# A nanobody against MutT, side chain by side chain

The target is the DNA mismatch repair protein MutT from Bacillales. The site on it combines a stretch of β-strand with a neighbouring helix near the end of the chain.

Target sequence: MKKWFGSAAICVNDNYEVLMVRAKESDTWEVPSGSIEEGETPEECCVREVREETGYTVEVKELLFVKTSVIEEVNVKAHYFLVEIVGESTGIEDPDEIIDEVDWKSLSEIVKHKLTYAEDEKILANIVKSQMLHG

The binder is a 121-residue nanobody, which starts as: QVQLQESGGGVVGPGGSLRLACAFSGRTDSINQMAWFRQTPGEERDFVAAINLSYDLTSYGDFVEGRFTITRDNAKNTVNLQMNFLKPEDTADYYCAAGRADSITEEFDYWGQGTQVTVSS

Computed backbone of the complex, before any changes:
Amino acid sequence: MKKWFGSAAICVNDNYEVLMVRAKESDTWEVPSGSIEEGETPEECCVREVREETGYTVEVKELLFVKTSVIEEVNVKAHYFLVEIVGESTGIEDPDEIIDEVDWKSLSEIVKHKLTYAEDEKILANIVKSQMLHG
Amino acid sequence: QVQLQESGGGVVGPGGSLRLACAFSGRTDSINQMAWFRQTPGEERDFVAAINLSYDLTSYGDFVEGRFTITRDNAKNTVNLQMNFLKPEDTADYYCAAGRADSITEEFDYWGQGTQVTVSS
Repeated sequence: MKKWFGSAAICVNDNYEVLMVRAKESDTWEVPSGSIEEGETPEECCVREVREETGYTVEVKELLFVKTSVIEEVNVKAHYFLVEIVGESTGIEDPDEIIDEVDWKSLSEIVKHKLTYAEDEKILANIVKSQMLHG
Repeated sequence: QVQLQESGGGVVGPGGSLRLACAFSGRTDSINQMAWFRQTPGEERDFVAAINLSYDLTSYGDFVEGRFTITRDNAKNTVNLQMNFLKPEDTADYYCAAGRADSITEEFDYWGQGTQVTVSS
């Protein structure tokens, strides 16, 4: 019965690094993400969360897939979008003040850190490797 | 345009397996996502599984619970759904769907005619 709907943003720069965030009081890293608000599309949520958590303004380029899972008896549905930066970072604008750090991480760095969602490691690897091969 | 043709439906007992296939043809270079949906009469379509053809990223509906696997066969322009441990609740019409490469929504542009799966007790 409990459901959570959200969006996550995958942004890969020209050095094949992924935009990632780490919450305060956490040692795990994740892509920018959050819950979809009432009246908001998944795309709008994705852009808003990147802006809030990293300060970057992005454009959604593609819906990569929808991740579904059950976490602590909650049905989670997260839309993963490929995004591109279209504006400079203005710093973290997190109204809940939960994000402590923003960084660009290579695949080698990603595998050395704990991820908030362990399954994202393979997702990120597939995307980055495809970008390296195809541009 | 893109054409989709499902196959592999049939009747099976509980706990059995079926393998659905979806062949796609036509302007296939415009397709980036392939998915399976199912529908029982009088109900909305349920998402079963999807694969992003560019990145081989897969997703599954909640009810799948690890029982189904979506894969692609690049040589045949097909997407398969391996269905194991079938339950009577899996009885439905199964539809293949395809989405354009530039889509930013969950909407799918092309749909097959469907193939019936019946799990009888």

All structures and binding changes described here come from computation, not from experiment. Numbering is sequential along each chain and follows no antibody scheme.

At the start, the binder's CDR1 loop hydrogen-bonds to target Glu62 through Asn32, and to the strand's backbone through Gln33. CDR2 spans strand and helix, with Tyr55 and Leu57 against hydrophobic side chains. In CDR3, Ile104 rests on target Glu43 and Val60, while Glu106 forms a salt bridge with target Lys77.

Every substitution is in the binder, and each variant is compared with the reference, the best design up to that point.

## The strand edge and the adjoining helix

Following Asn52 to Met and Thr105 to Lys, the complex is predicted to be much less stable. Asn52 hydrogen-bonds to target Glu62 and the Leu64 backbone, whereas Thr105 only grazes target Leu63. Methionine lacks the amide that makes those bonds, a plausible cost, but the variant has no reliable pose in which to check this.

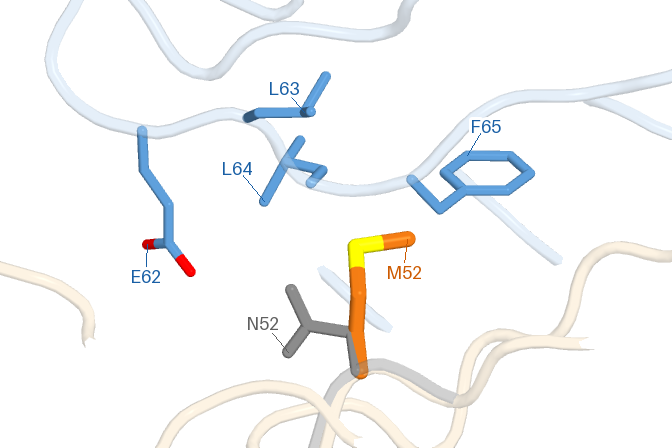
Asn52 to Met, laid onto the earlier pose, with the old side chain gray, the new one orange and target Glu62, Leu63, Leu64 and Phe65 blue. The close-ups each come from a single predicted structure, whose polar contacts are dashed; some don't hold up in repeat predictions, and the text doesn't count them.

The variant with Gln33 to Asn and Thr105 to Ile is a weaker predicted binder than the reference. Gln33 bonds to the backbone of target Leu63 and Leu64, while Thr105 contributes little contact. Asparagine keeps the amide but is one carbon shorter and may not reach, although the new arrangement is uncertain.

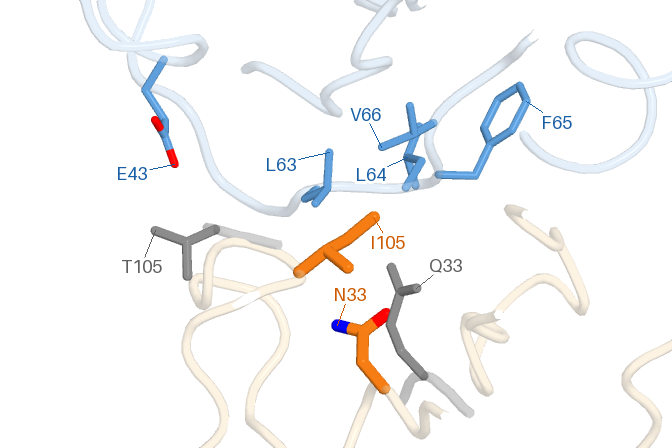
Gln33 to Asn and Thr105 to Ile, with target Glu43 and Leu63 through Val66.

The computed consequence of Tyr55 to Thr and Asp56 to Asn is greatly weakened binding. Tyr55 lies against target Leu64, Ile127 and Ser130 and hydrogen-bonds to Asn126 and Gln131, while Asp56 merely brushes target Asn126. No dependable pose emerges, but threonine is probably too small to cover the same surface as the ring.

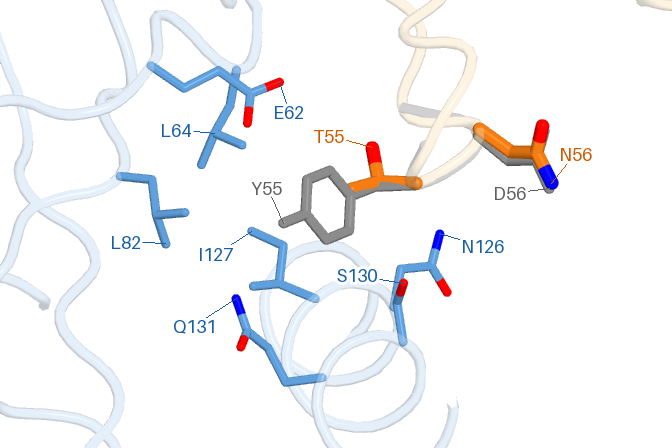
Tyr55 to Thr and Asp56 to Asn, laid onto the earlier pose, with target Leu64, Asn126, Ile127, Ser130 and Gln131.

After Gln33 to Trp and Tyr55 to Lys, modelled binding is sharply reduced. The new contacts cannot be assigned. Tryptophan may crowd the strand where glutamine bonded, and lysine would bring a charge to the largely hydrophobic seat of tyrosine, so either could be responsible.

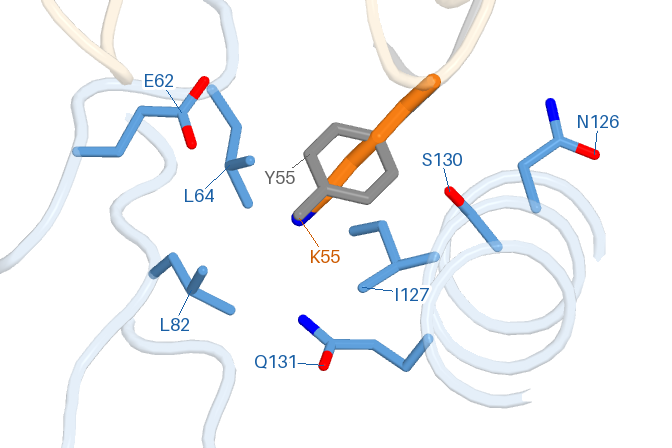
Tyr55 to Lys, laid onto the earlier pose, with target Leu64, Ile127, Ser130 and Gln131.

## Around the target's Glu62

Following Ser54 to Arg and Ile104 to Thr, the target is expected to be bound better than by the reference. Ser54 makes a backbone hydrogen bond to target Ser130, whereas Arg54 forms a salt bridge with target Glu62. Thr104 keeps isoleucine's contact with target Val60 but not with Glu43. The charge pairing may explain the gain, though the substitutions cannot be separated. Both are carried forward.

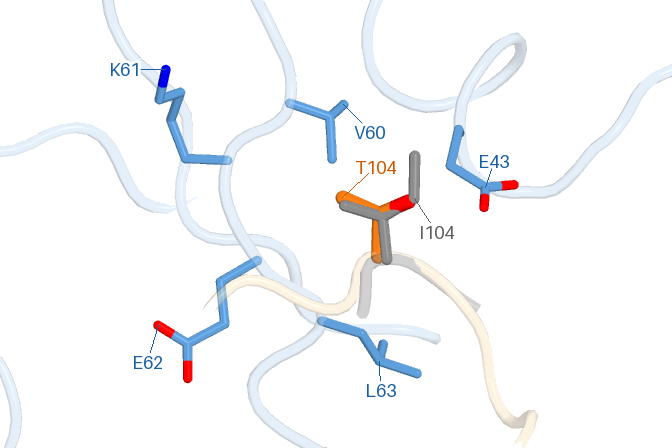
Ile104 to Thr, with target Glu43 and Val60 through Leu63.

If Asn32 to Ser and Asn52 to His are built in, the target is predicted to find the binder a tighter partner. Ser32 preserves the hydrogen bond to target Glu62. In the reference, Asn52 bonds only to the target's Leu64 backbone, but His52 bonds to Glu62 and sits against both residues, as suits a flat, polar ring. Binder Arg54 meanwhile trades its salt bridge for a hydrogen bond to target Ser130, so that bridge appears dispensable. This variant becomes the reference.

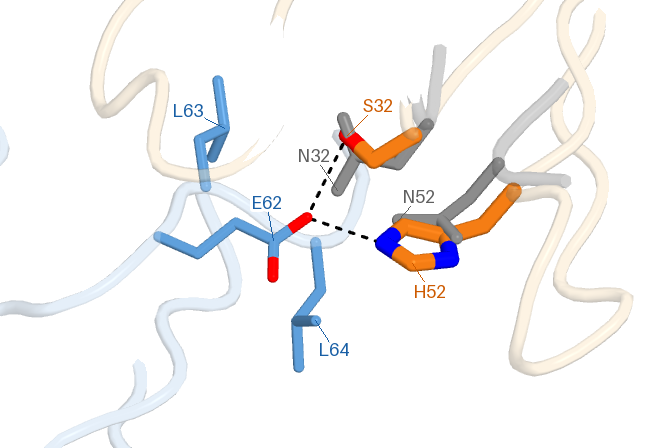
Asn52 to His and Asn32 to Ser, with target Glu62, Leu63 and Leu64.

Following Gln33 to Ile and Thr104 to Trp, the modelled complex is far less stable. Ile33 loses glutamine's bonds to the strand and finds no lasting contact. Thr104, by now touching target Glu43 and Val60, gives way to a tryptophan lying on target Phe65. The binder shifts, and its Ser32, His52 and Arg54 also lose contacts, showing how local changes can spread.

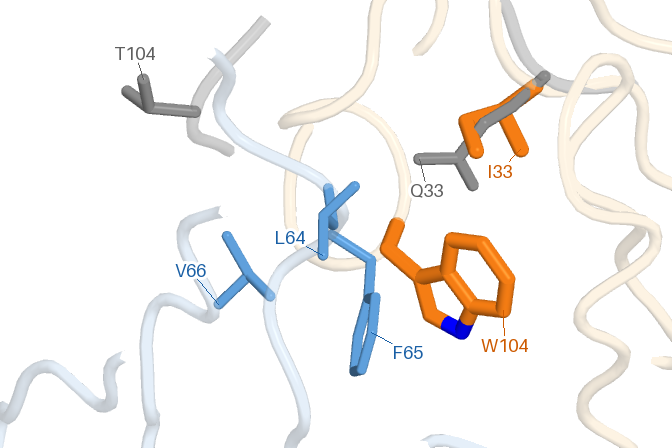
Thr104 to Trp and Gln33 to Ile, with the old binder laid onto the new pose beside target Leu64, Phe65 and Val66.

## Across the strand and helix faces

The Arg54 to Tyr and Leu57 to Tyr variant is predicted to be a much weaker binder than the reference. Arg54 bonds to target Ser130, and Leu57 nestles among target Phe65, Ile123 and Ile127. Tyrosine may be too bulky for leucine's place, but the variant cannot be positioned well enough to tell.

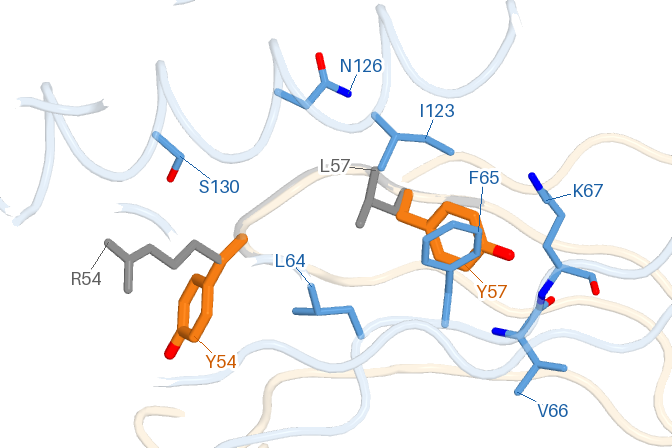
Leu57 to Tyr and Arg54 to Tyr, laid onto the earlier pose, with target Phe65, Ile123, Asn126 and Ser130.

The expected consequence of Gln33 to Leu and Ser103 to His is severely weakened binding. His103 retains serine's backbone-to-backbone bond with target Leu63. Leu33, however, only skims target Leu63 and Leu64, and binder Ser32 and His52 lose contacts with target Glu62, although Thr104 gains one. Leucine is close to glutamine in size, which suggests that the missing amide matters.

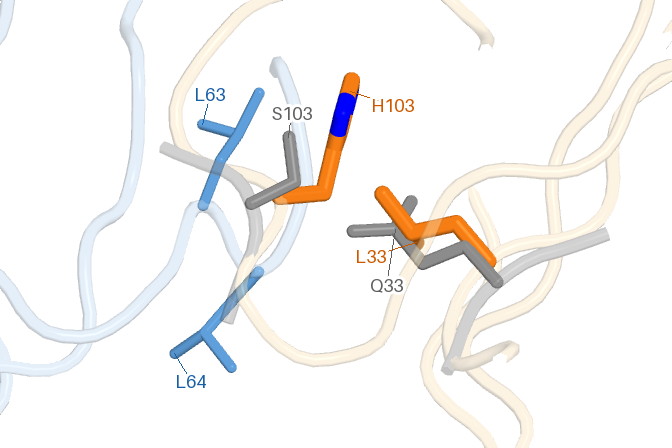
Ser103 to His and Gln33 to Leu, with target Leu63 and Leu64.

After Arg54 to Asn and Thr58 to Trp, computed binding is reduced. Asn54 still bonds to target Ser130, but through its backbone. Position 58 exchanges a faint contact with target Phe65 for one with Lys122. Arginine's reach may be missed, and the large ring seems to offer little in return.

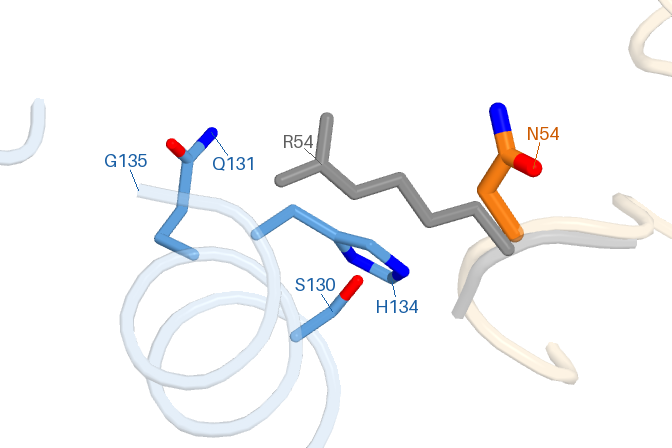
Arg54 to Asn, with target Ser130, Gln131, His134 and Gly135.

Following Leu57 to Gly and Ser59 to Ala, the target is predicted to be bound far worse than by the reference. Glycine leaves no side chain to cover target Phe65, Ile123 and Ile127, while Ser59 hardly meets target Val66 in this reference. Lost hydrophobic packing is a likely cause, but there is no trustworthy pose, and alanine may contribute.

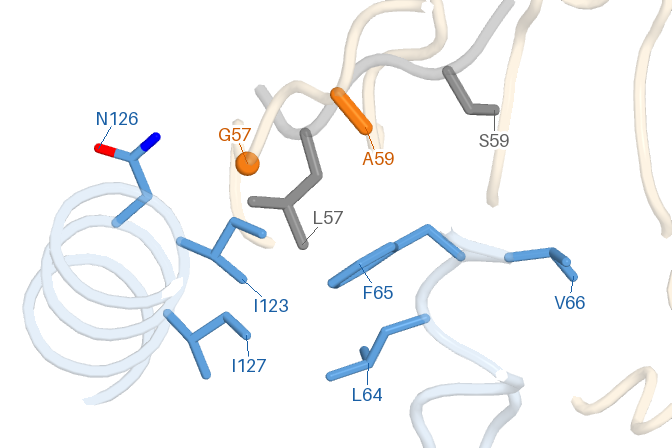
Leu57 to Gly and Ser59 to Ala, with target Phe65, Val66, Ile123 and Ile127.

If Gln33 to Tyr and Tyr55 to Leu are introduced, the binder is expected to be a much looser partner. Its placement is unresolved. The pair removes both the amide that bonds to the strand and the ring that lies on target Leu64, Ile127 and Ser130, and either loss could account for the result.

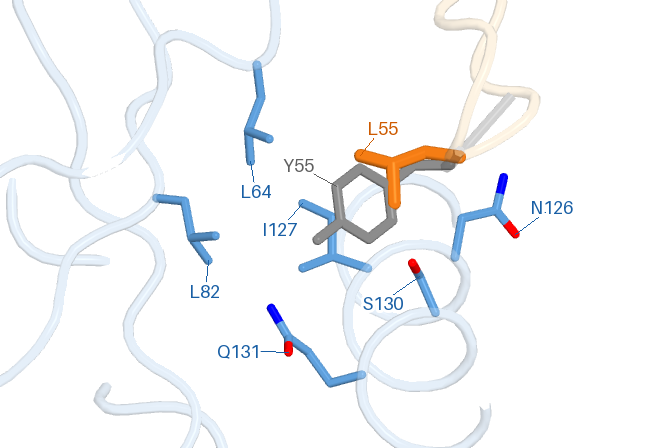
Tyr55 to Leu, with target Leu64, Asn126, Ile127 and Ser130.

## The CDR3 and CDR2 contact patches

Following Asp102 to Arg and Ser103 to Lys, the complex is predicted to be more stable. Asp102 scarcely reaches target Lys61 and Glu62, but Arg102 takes over the backbone pairing with target Leu63 from position 103, and Lys103 lies on target Val60. Binder Gln33 gains a bond to target Glu62 and binder Arg54 engages the helix more fully, while Thr104 and Glu106 in CDR3 give up contacts. A more positive loop may suit the target's nearby glutamates, although neither new residue forms a salt bridge. Both substitutions join the reference.

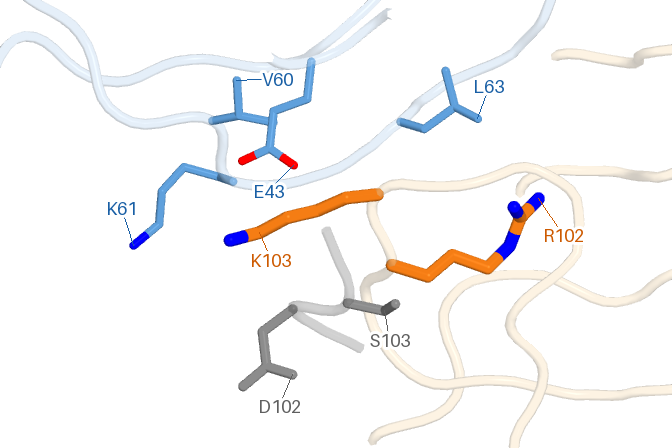
Ser103 to Lys and Asp102 to Arg, with the old binder laid onto the new pose beside target Glu43, Val60, Lys61 and Leu63.

The Tyr55 to Phe and Ser59 to Arg variant is a far weaker predicted binder than the reference. Phe55 keeps the ring's packing and adds target Leu82, but without a hydroxyl it loses the bond to Gln131. Ser59 now rests on target Val66 and bonds to its backbone, whereas Arg59 just grazes Phe65. Binder Arg54 and Lys103 also lose packing. Either missing hydroxyl could matter, as could arginine's bulk.

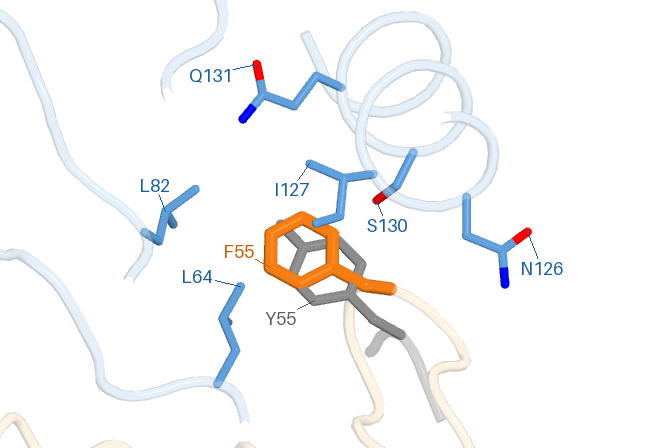
Tyr55 to Phe, with target Leu64, Leu82, Ile127 and Gln131.

The modelled consequence of Ser59 to Ala and Ala101 to Gly is much weaker binding. Ala59 cannot make serine's bond to target Val66, and Gly101 lacks the methyl group that lay against target Glu62. Binder Arg54 and Lys103 again lose contacts. These small groups may help seat the loops, and glycine may also make CDR3 more flexible.

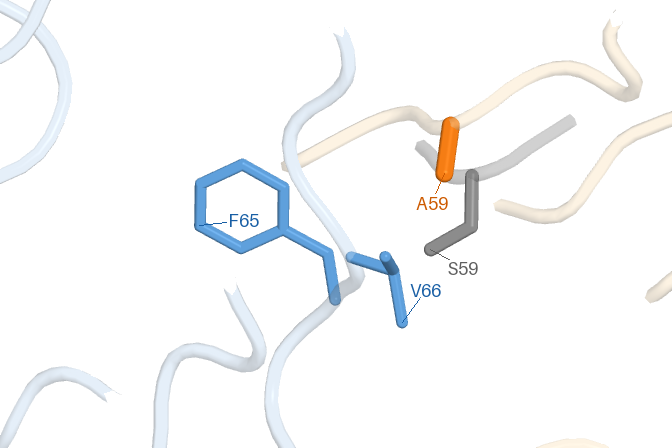
Ser59 to Ala, with target Phe65 and Val66.

## The whole interface

The best design carries Asn32 to Ser, Asn52 to His, Ser54 to Arg, Asp102 to Arg, Ser103 to Lys and Ile104 to Thr. It is predicted to bind far better than the starting nanobody, and its interface is modelled with confidence.

Its sequence is: QVQLQESGGGVVGPGGSLRLACAFSGRTDSISQMAWFRQTPGEERDFVAAIHLRYDLTSYGDFVEGRFTITRDNAKNTVNLQMNFLKPEDTADYYCAAGRARKTTEEFDYWGQGTQVTVSS

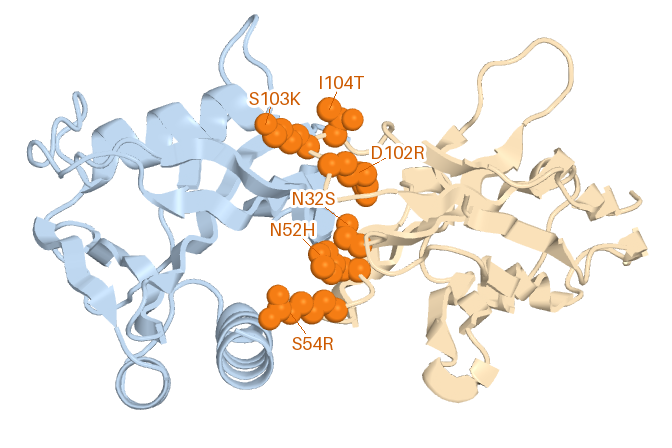
The final complex, with the target pale blue, the binder pale orange and the side chains that differ from the start as orange spheres.

Because the substitutions come in pairs, preferences at single positions remain inferences. Along the strand, the predictions favor surrounding target Glu62 with hydrogen-bond donors, here the binder's Ser32, Gln33 and His52, with Ala101 packed alongside. They also favor bonds to the strand's backbone, from binder Gln33, the small hydroxyl of Ser59 and the main chain of Arg102, with positively charged side chains at binder positions 102 and 103.

Toward the helix, they favor a long polar side chain at binder position 54, tyrosine's ring and hydroxyl at 55, and a leucine-sized hydrophobic group at 57. The changes to avoid, on these predictions, are shortening Gln33 or making it hydrophobic or aromatic, replacing Tyr55, enlarging or removing the side chain of Leu57, and taking the hydroxyl from Ser59.